The target is the Death on curing protein from Selenomonadaceae, or possibly one domain of it. Its sequence: MNVEYSVQLLLTDILQFHSDLEGSEIPVGEGVRDIALLEAAVNAPFQTFGGEDLFPELHEKAARLCYGIANNHAFIDGNKRTAVHAMEMFLLLNEKTLECTDDELENIILGVAEGSISYEKMACWIKEHI

The site spans several helices and a loop with aromatic side chains. The binder is a nanobody, which starts as: QVQLVETGGGLVQPGGSLRLSCAASGFTFSNADFGWARQVPGKGLEWVSYIDMYGATLYQDSVKGRFTISRDNAKSTVYLQMNSLKPEDTAVYYCATWPEEDPESYGHPSWGQGTQVTVSS

Folding the sequences together gives this model.
């Protein structure tokens, strides 16, 4: 059993990331449609089932976090950009840096949001780029 | 009140197939994740499969390629299609859910009552 601590982002961190986008050069519309969906997305990477972590590795947790925020529509606007930033900060807090071009990152997040990239493919992609 | 009712268990020969159904009520089905776990008598629970609210799926290595989890939001039902069944698949199968509107479900899903699957000659 690999017992490795991962630093979890807080709901307030996700809200701050989105708030930062509201003030950016290409701002998103403000507003949280469903706070419970954000809480679920923040917590899902750390779920257990049958006494096992569903997402035991760092890249798996990062994928689940990004996938959840991108697809749960908890914000009125900016879900994909918030999901990407949350993933990057989650990895950074856990001493990993995502190494890819802006175009590669855009393509992966669009695929996740459109349903063309599975969670498993997302997790593999992250593993290869950290 | 979260309710999960599993059906579709039974006796099947090795190599056979079964489809389990989990009918859900008492919460917003489309905002919940679901899973199947199984328990062999005298052993702990083993997770089998998981499907999130967006349809993304995860499988335990021992069942990959043989089992398929799916969901039908219109019918509030989760399915587990089990193909190429082996005697070691014999267990009580439980449906589980993490409903979004119950924050106390984090880390602790709500469970159904289970359905027996027996794979024997």
């Amino acid at each position: 059993m690999n017992v490795e601590y991962s630093v979890q982002l807080l709901l307030t961190d996700i809200l701050q990331f989105h708030s930062d986008l509201e003030g950016s050069e290409i701002p998103v519309g403000e507003g949280v449609r469903d706070i419970a969906l954000l809480e679920a997305a923040v917590n899902a990477p750390f779920q257990t089932f049958g006494g096992e972590d569903l997402f035991p590795e760092l890249h798996e947790k990062a994928a689940r976090l990004c996938y959840g925020i991108a697809n749960n529509h908890a914000f009125i606007d900016g879900n994909k950009r918030t999901a990407v930033h949350a993933m990057e900060m989650f990895l950074l807090l856990n001493e990993k840096t995502l190494e890819c071009t802006d175009d590669e990152l855009e393509n992966i997040i669009l695929g996740v949001a459109e349903g063309s990239i599975s969670y498993e493919k997302m997790a593999c992609w992250i593993k290869e780029h950290i | 009140q979260v309710q999960l009712v599993e059906t579709g268990g039974g006796l099947v020969q090795p190599g056979g197939s079964l489809r389990l159904s989990c009918a859900a009520s008492g919460f917003t089905f489309s905002n919940a994740d679901f899973g199947w776990a199984r328990q062999v008598p005298g052993k702990g629970l083993e997770w089998v499969s998981y499907i999130d609210m967006y349809g993304a799926t995860l499988y335990q290595d021992s069942v990959k390629g043989r089992f398929t989890i799916s969901r039908d939001n219109a019918k509030s039902t989760v399915y587990l299609q089990m193909n190429s069944l082996k005697p070691e698949d014999t267990a009580v199968y439980y449906c589980a859910t993490w409903p979004e509107e119950d924050p106390e479900s984090y880390g602790h899903p709500s469970w159904g009552q289970g359905t027996q699957v027996t794979v024997s000659s």

Numbering runs sequentially along each chain, not by an antibody scheme. At the start, the target's loop residue Phe49 lies against binder Ala37, Trp47, Ala96, Trp98 and Trp111, while the target's helices present Leu37, Arg64 and Tyr67 to the binder's CDR loops. All structures and outcomes here are computed predictions, not laboratory measurements. Each step makes replacements in the parent sequence, the best design so far.

## Step 1: W98Y

Binder Trp98, in CDR3, rests against target Gln47 and Phe49. What does tyrosine do there?

Result: The variant ranks worse and is dropped. It cannot be placed reliably on the target, so no contacts explain the loss.

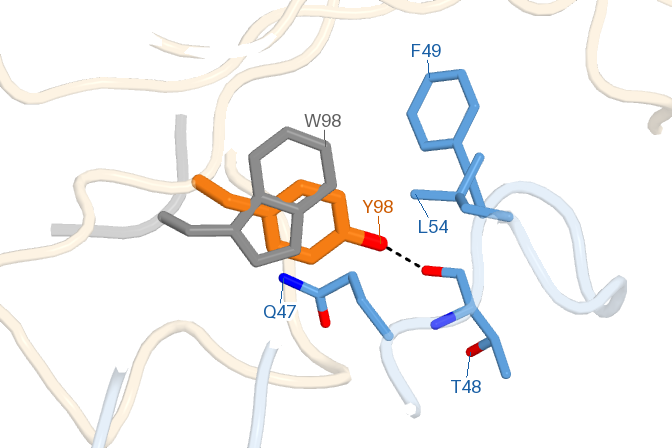
W98Y near target Gln47 and Phe49, with the old side chain gray, the new one orange and target residues blue. The close-ups each come from a single predicted structure, whose polar contacts are dashed; the text counts only contacts that most of the models share.

## Step 2: G35W

Binder Gly35, in CDR1, only grazes target Phe49. What happens with tryptophan?

Result: G35W is predicted to destabilize the complex greatly and is discarded. No dependable binding arrangement emerges, perhaps because the ring has no room.

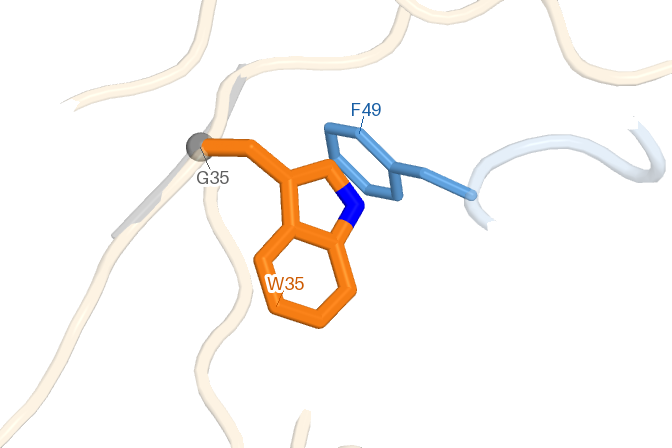
G35W laid onto the earlier design's pose, beside target Phe49.

## Step 3: W98F

How does phenylalanine fare in place of binder Trp98, against target Gln47 and Phe49?

Result: Predicted binding is improved, and W98F enters the parent sequence. Phe98 keeps both contacts. Binder Tyr50 now reaches target Gln47, and the salt bridge to target Arg64 passes from binder Asp33 to Asp52. Binder Tyr106 gains a hydrogen bond to the backbone of target Ala40, while binder Tyr54 loses one to that of target Asn72. Given the tyrosine outcome, this spot probably prefers a ring without a polar group.

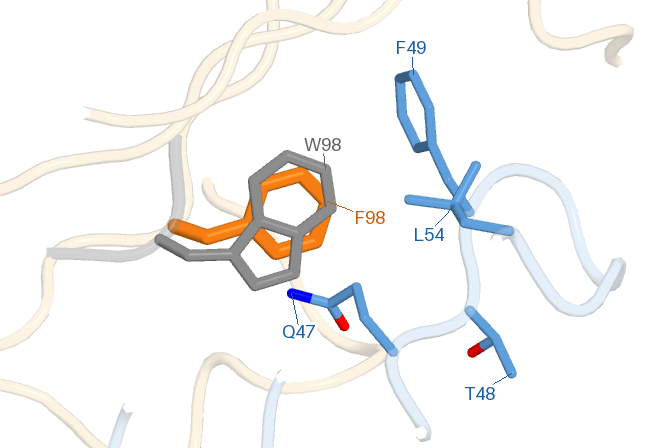
W98F beside target Gln47 and Phe49.

## Step 4: G35F

Binder Gly35 has only a glancing contact with target Phe49. Does phenylalanine suit the position?

Result: The design ranks far worse and is not kept. Its placement is uncertain, and crowding is again a plausible cause.

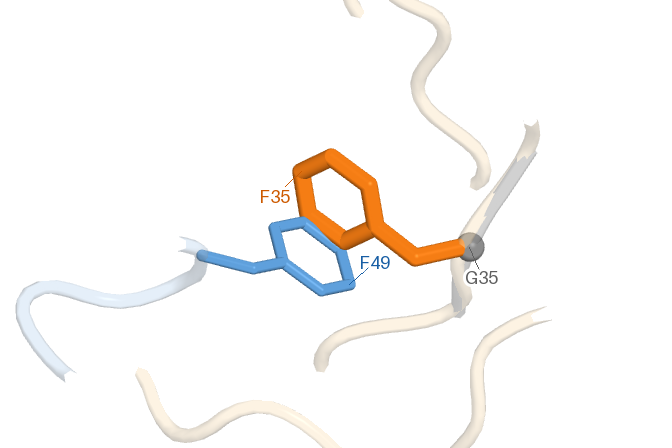
G35F laid onto the earlier design's pose, beside target Phe49.

## Step 5: G35S

What about a small residue, serine, where binder Gly35 skims target Phe49?

Result: This too is predicted to be strongly deleterious, with no trustworthy bound structure, so glycine stays. Large bulk cannot be the whole explanation: the position may tolerate no side chain, or may need glycine's backbone flexibility.

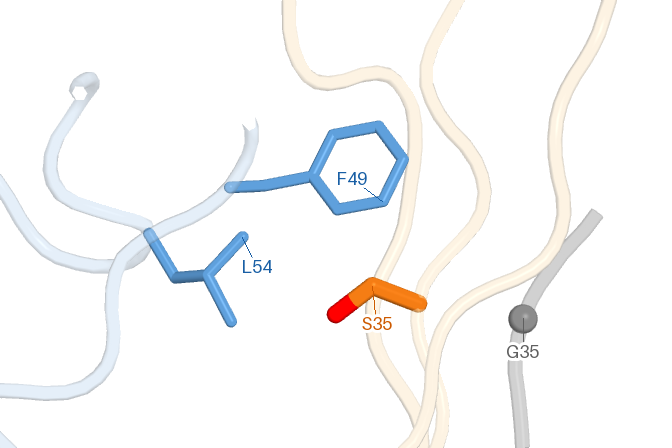
G35S near target Phe49 and Leu54.

## Step 6: Y50N

Binder Tyr50, in CDR2, leans on target Gln47 and Leu54. What follows from replacing it with asparagine?

Result: Predicted binding is sharply reduced, and tyrosine is retained. The variant has no well-defined position on the target. A short polar amide probably cannot cover the surface that the ring does.

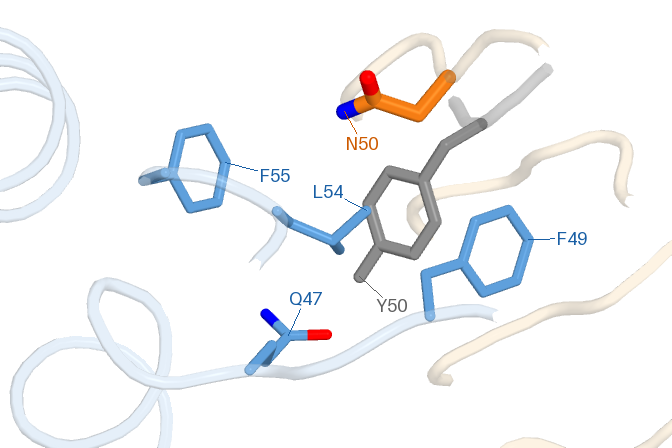
Y50N among target Gln47, Phe49, Leu54 and Phe55.

## Step 7: F98V/Y106W

In CDR3, binder Phe98 contacts target Gln47 and Phe49, while binder Tyr106 contacts target Asn43, Gln47 and the Ala40 backbone. What if the first shrinks to valine and the second grows to tryptophan?

Result: The pair ranks far worse and is set aside. With two replacements and no reliable structure, neither can be singled out.

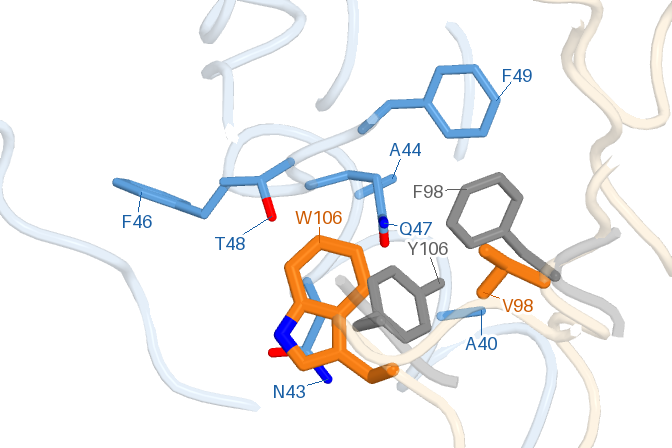
F98V/Y106W near target Ala40, Asn43, Gln47 and Phe49.

## Step 8: E100V

Binder Glu100, in CDR3, lies on target Ala36 and Leu37, close to target Asp34. How does valine compare?

Result: E100V is predicted to strengthen binding and joins the parent sequence. Val100 keeps the contacts with target Ala36 and Leu37 and adds Ala40. It likely helps by removing repulsion between two negative charges and matching a nonpolar patch of helix.

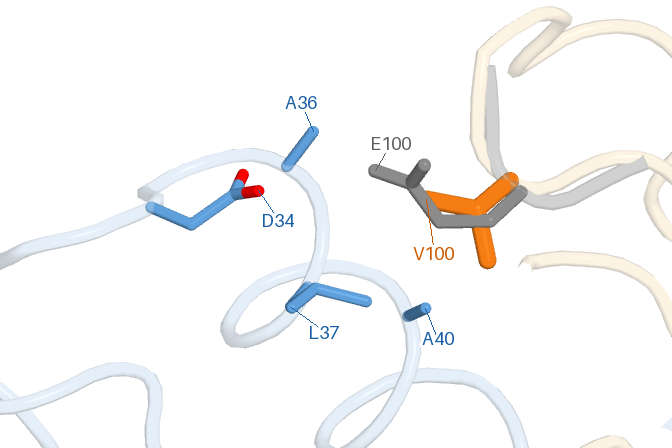
E100V beside target Asp34, Ala36, Leu37 and Ala40.

## Step 9: T57S

Binder Thr57, in CDR2, just brushes target Glu120. Does changing it to serine matter?

Result: The replacement is predicted to be neutral, and threonine stays. Serine makes the same marginal contact, suggesting that the lost methyl group contributes little.

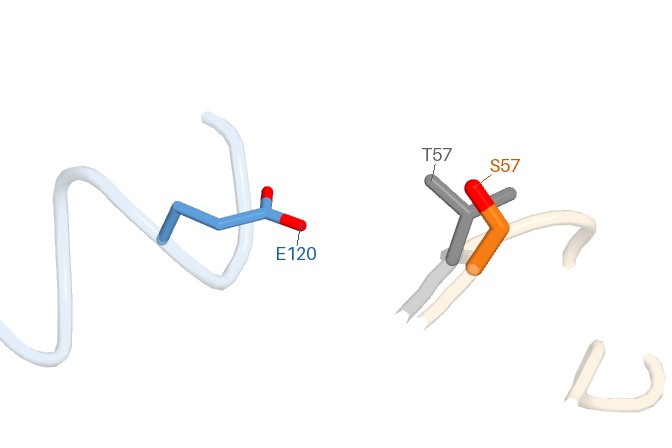
T57S next to target Glu120.

## Step 10: N31G/D52P

Binder Asn31, in CDR1, scarcely reaches target Leu37, and binder Asp52, in CDR2, forms a salt bridge with target Arg64. What do glycine and proline do in their places?

Result: Together they are predicted to weaken binding greatly, and neither is kept. Gly31 has no consistent contact, Pro52 hardly meets target Arg64, and binder Ala56 loses its contact with target Tyr67. The lost charge pair is a likely cause, though this step does not isolate it.

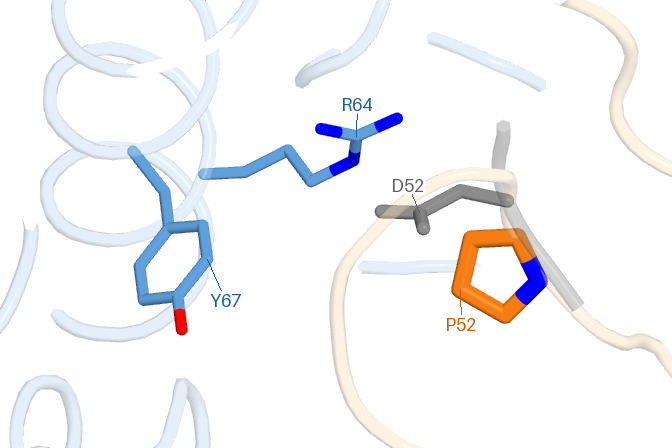
D52P near target Arg64 and Tyr67.

## Step 11: Y106N

Binder Tyr106 sits against target Asn43 and Gln47. How does asparagine perform there?

Result: Y106N ranks worse, leaving the parent sequence unchanged. Asn106 makes no lasting contact, and binder Tyr50 slips off target Gln47. Asparagine appears too short to stand in for the ring.

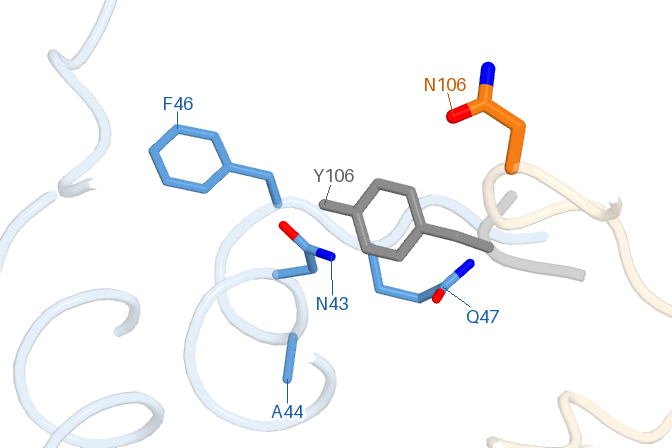
Y106N near target Asn43, Phe46 and Gln47.

## Step 12: A96L/F98A

Binder Ala96 and Phe98 both touch target Phe49, and Phe98 also touches target Gln47. What if bulk shifts along CDR3, with leucine at 96 and alanine at 98?

Result: Predicted binding is much reduced, so the pair is dropped. Leu96 still meets target Phe49, but Ala98 only grazes target Gln47. Binder Tyr50 trades target Gln47 for Phe49 and Phe55, and binder Pro103 gains target Glu39. Binder Ala37 and Leu58 lose target Phe49 and Leu54, respectively. The rearranged packing apparently does not make up for the missing ring, although leucine may also crowd the site.

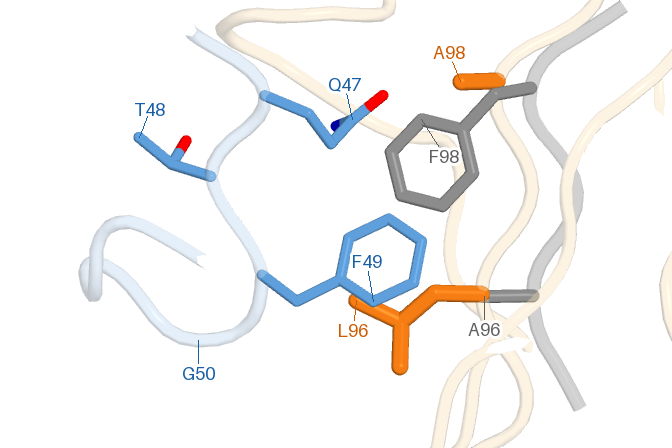
A96L/F98A beside target Gln47 and Phe49.

## Step 13: F98L/Y106T

Binder Phe98 and Tyr106 share target Gln47 and also touch target Phe49 and Asn43, respectively. What comes of leucine and threonine at these positions?

Result: The combination is predicted to destabilize the complex severely and is rejected. It yields no credible binding geometry. Losing both rings may be responsible, but their shares are unknown.

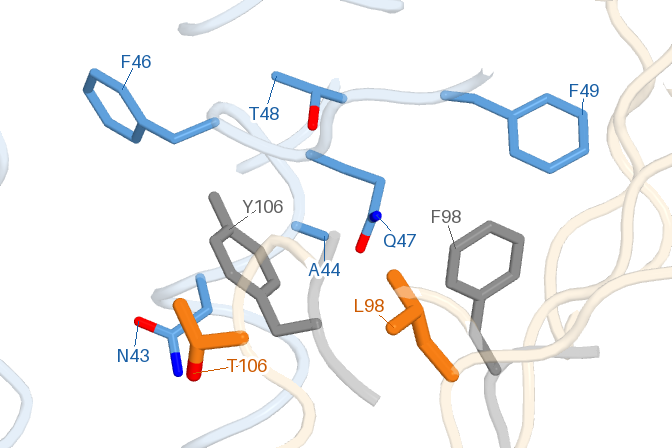
F98L/Y106T near target Asn43, Gln47 and Phe49.

## Step 14: D52L

Binder Asp52 both lies against target Arg64 and pairs with its charge. What is the effect of leucine, similar in shape but nonpolar?

Result: D52L ranks far worse, and aspartate remains. Leu52 touches target Arg64 and Tyr67, binder Asp33 resumes the salt bridge, and binder Tyr50 gains target Phe49. However, binder Met53 leaves target Leu37, and the binder's Gly107 backbone loses its hydrogen bond to target Gln47. As with proline, the outcome suggests that the negative charge matters at position 52 itself.

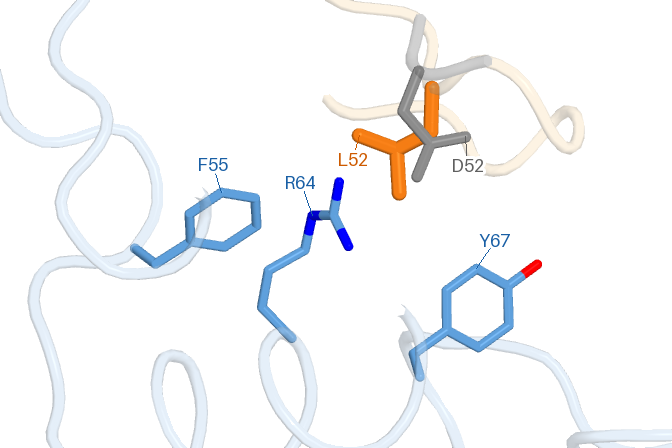
D52L among target Phe55, Arg64 and Tyr67.

## Step 15: N31R/Y106F

Binder Asn31 lightly brushes target Leu37, and binder Tyr106 rests on target Asn43 and Gln47. What happens when they become arginine and phenylalanine?

Result: The pair is predicted to be beneficial and is carried forward. Arg31 forms a salt bridge with target Asp34 and lies along target Leu37. Phe106 keeps both earlier contacts and adds target Phe46. The charge pair, the extra aromatic contact or both could explain the gain, since neither replacement is tested alone.

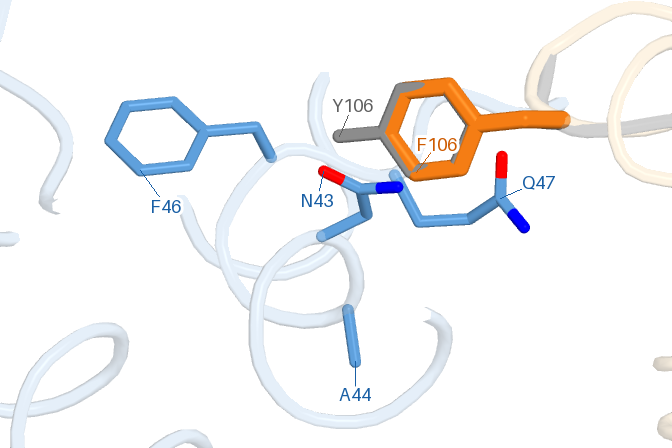
Y106F beside target Asn43, Phe46 and Gln47.

## The final design

The best design carries N31R/W98F/E100V/Y106F. It ranks far better than the start, and its interface is predicted with confidence. Its sequence: QVQLVETGGGLVQPGGSLRLSCAASGFTFSRADFGWARQVPGKGLEWVSYIDMYGATLYQDSVKGRFTISRDNAKSTVYLQMNSLKPEDTAVYYCATFPVEDPESFGHPSWGQGTQVTVSS

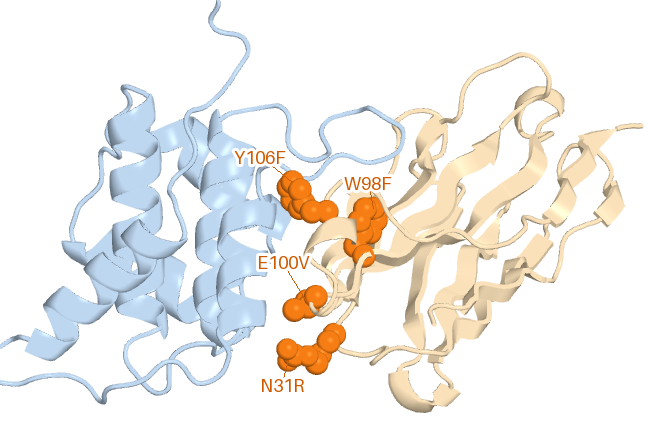
The final complex, with the target pale blue, the binder pale orange and the side chains that differ from the start as orange spheres.

## What does this target want from a binder?

The predictions favor a nonpolar enclosure for target Phe49, formed by binder Ala37, Trp47, Ala96, Phe98, Pro109 and Trp111, with phenylalanine the best residue tried at 98. They also favor aromatic rings at binder positions 50 and 106, around target Gln47. Binder Tyr54 on target Tyr67 and binder Leu58 on target Leu54 and Phe55 extend the interface, though neither is varied.

On the helices, the predictions favor matching the local chemistry: binder Asp52 opposite target Arg64, a small nonpolar residue at binder position 100, and possibly a positive one at 31 for target Asp34. In the binder, they argue against replacing Gly35, putting tyrosine at 98, giving up the rings at 50, 98 or 106, removing the charge at 52, or placing an acid near target Asp34.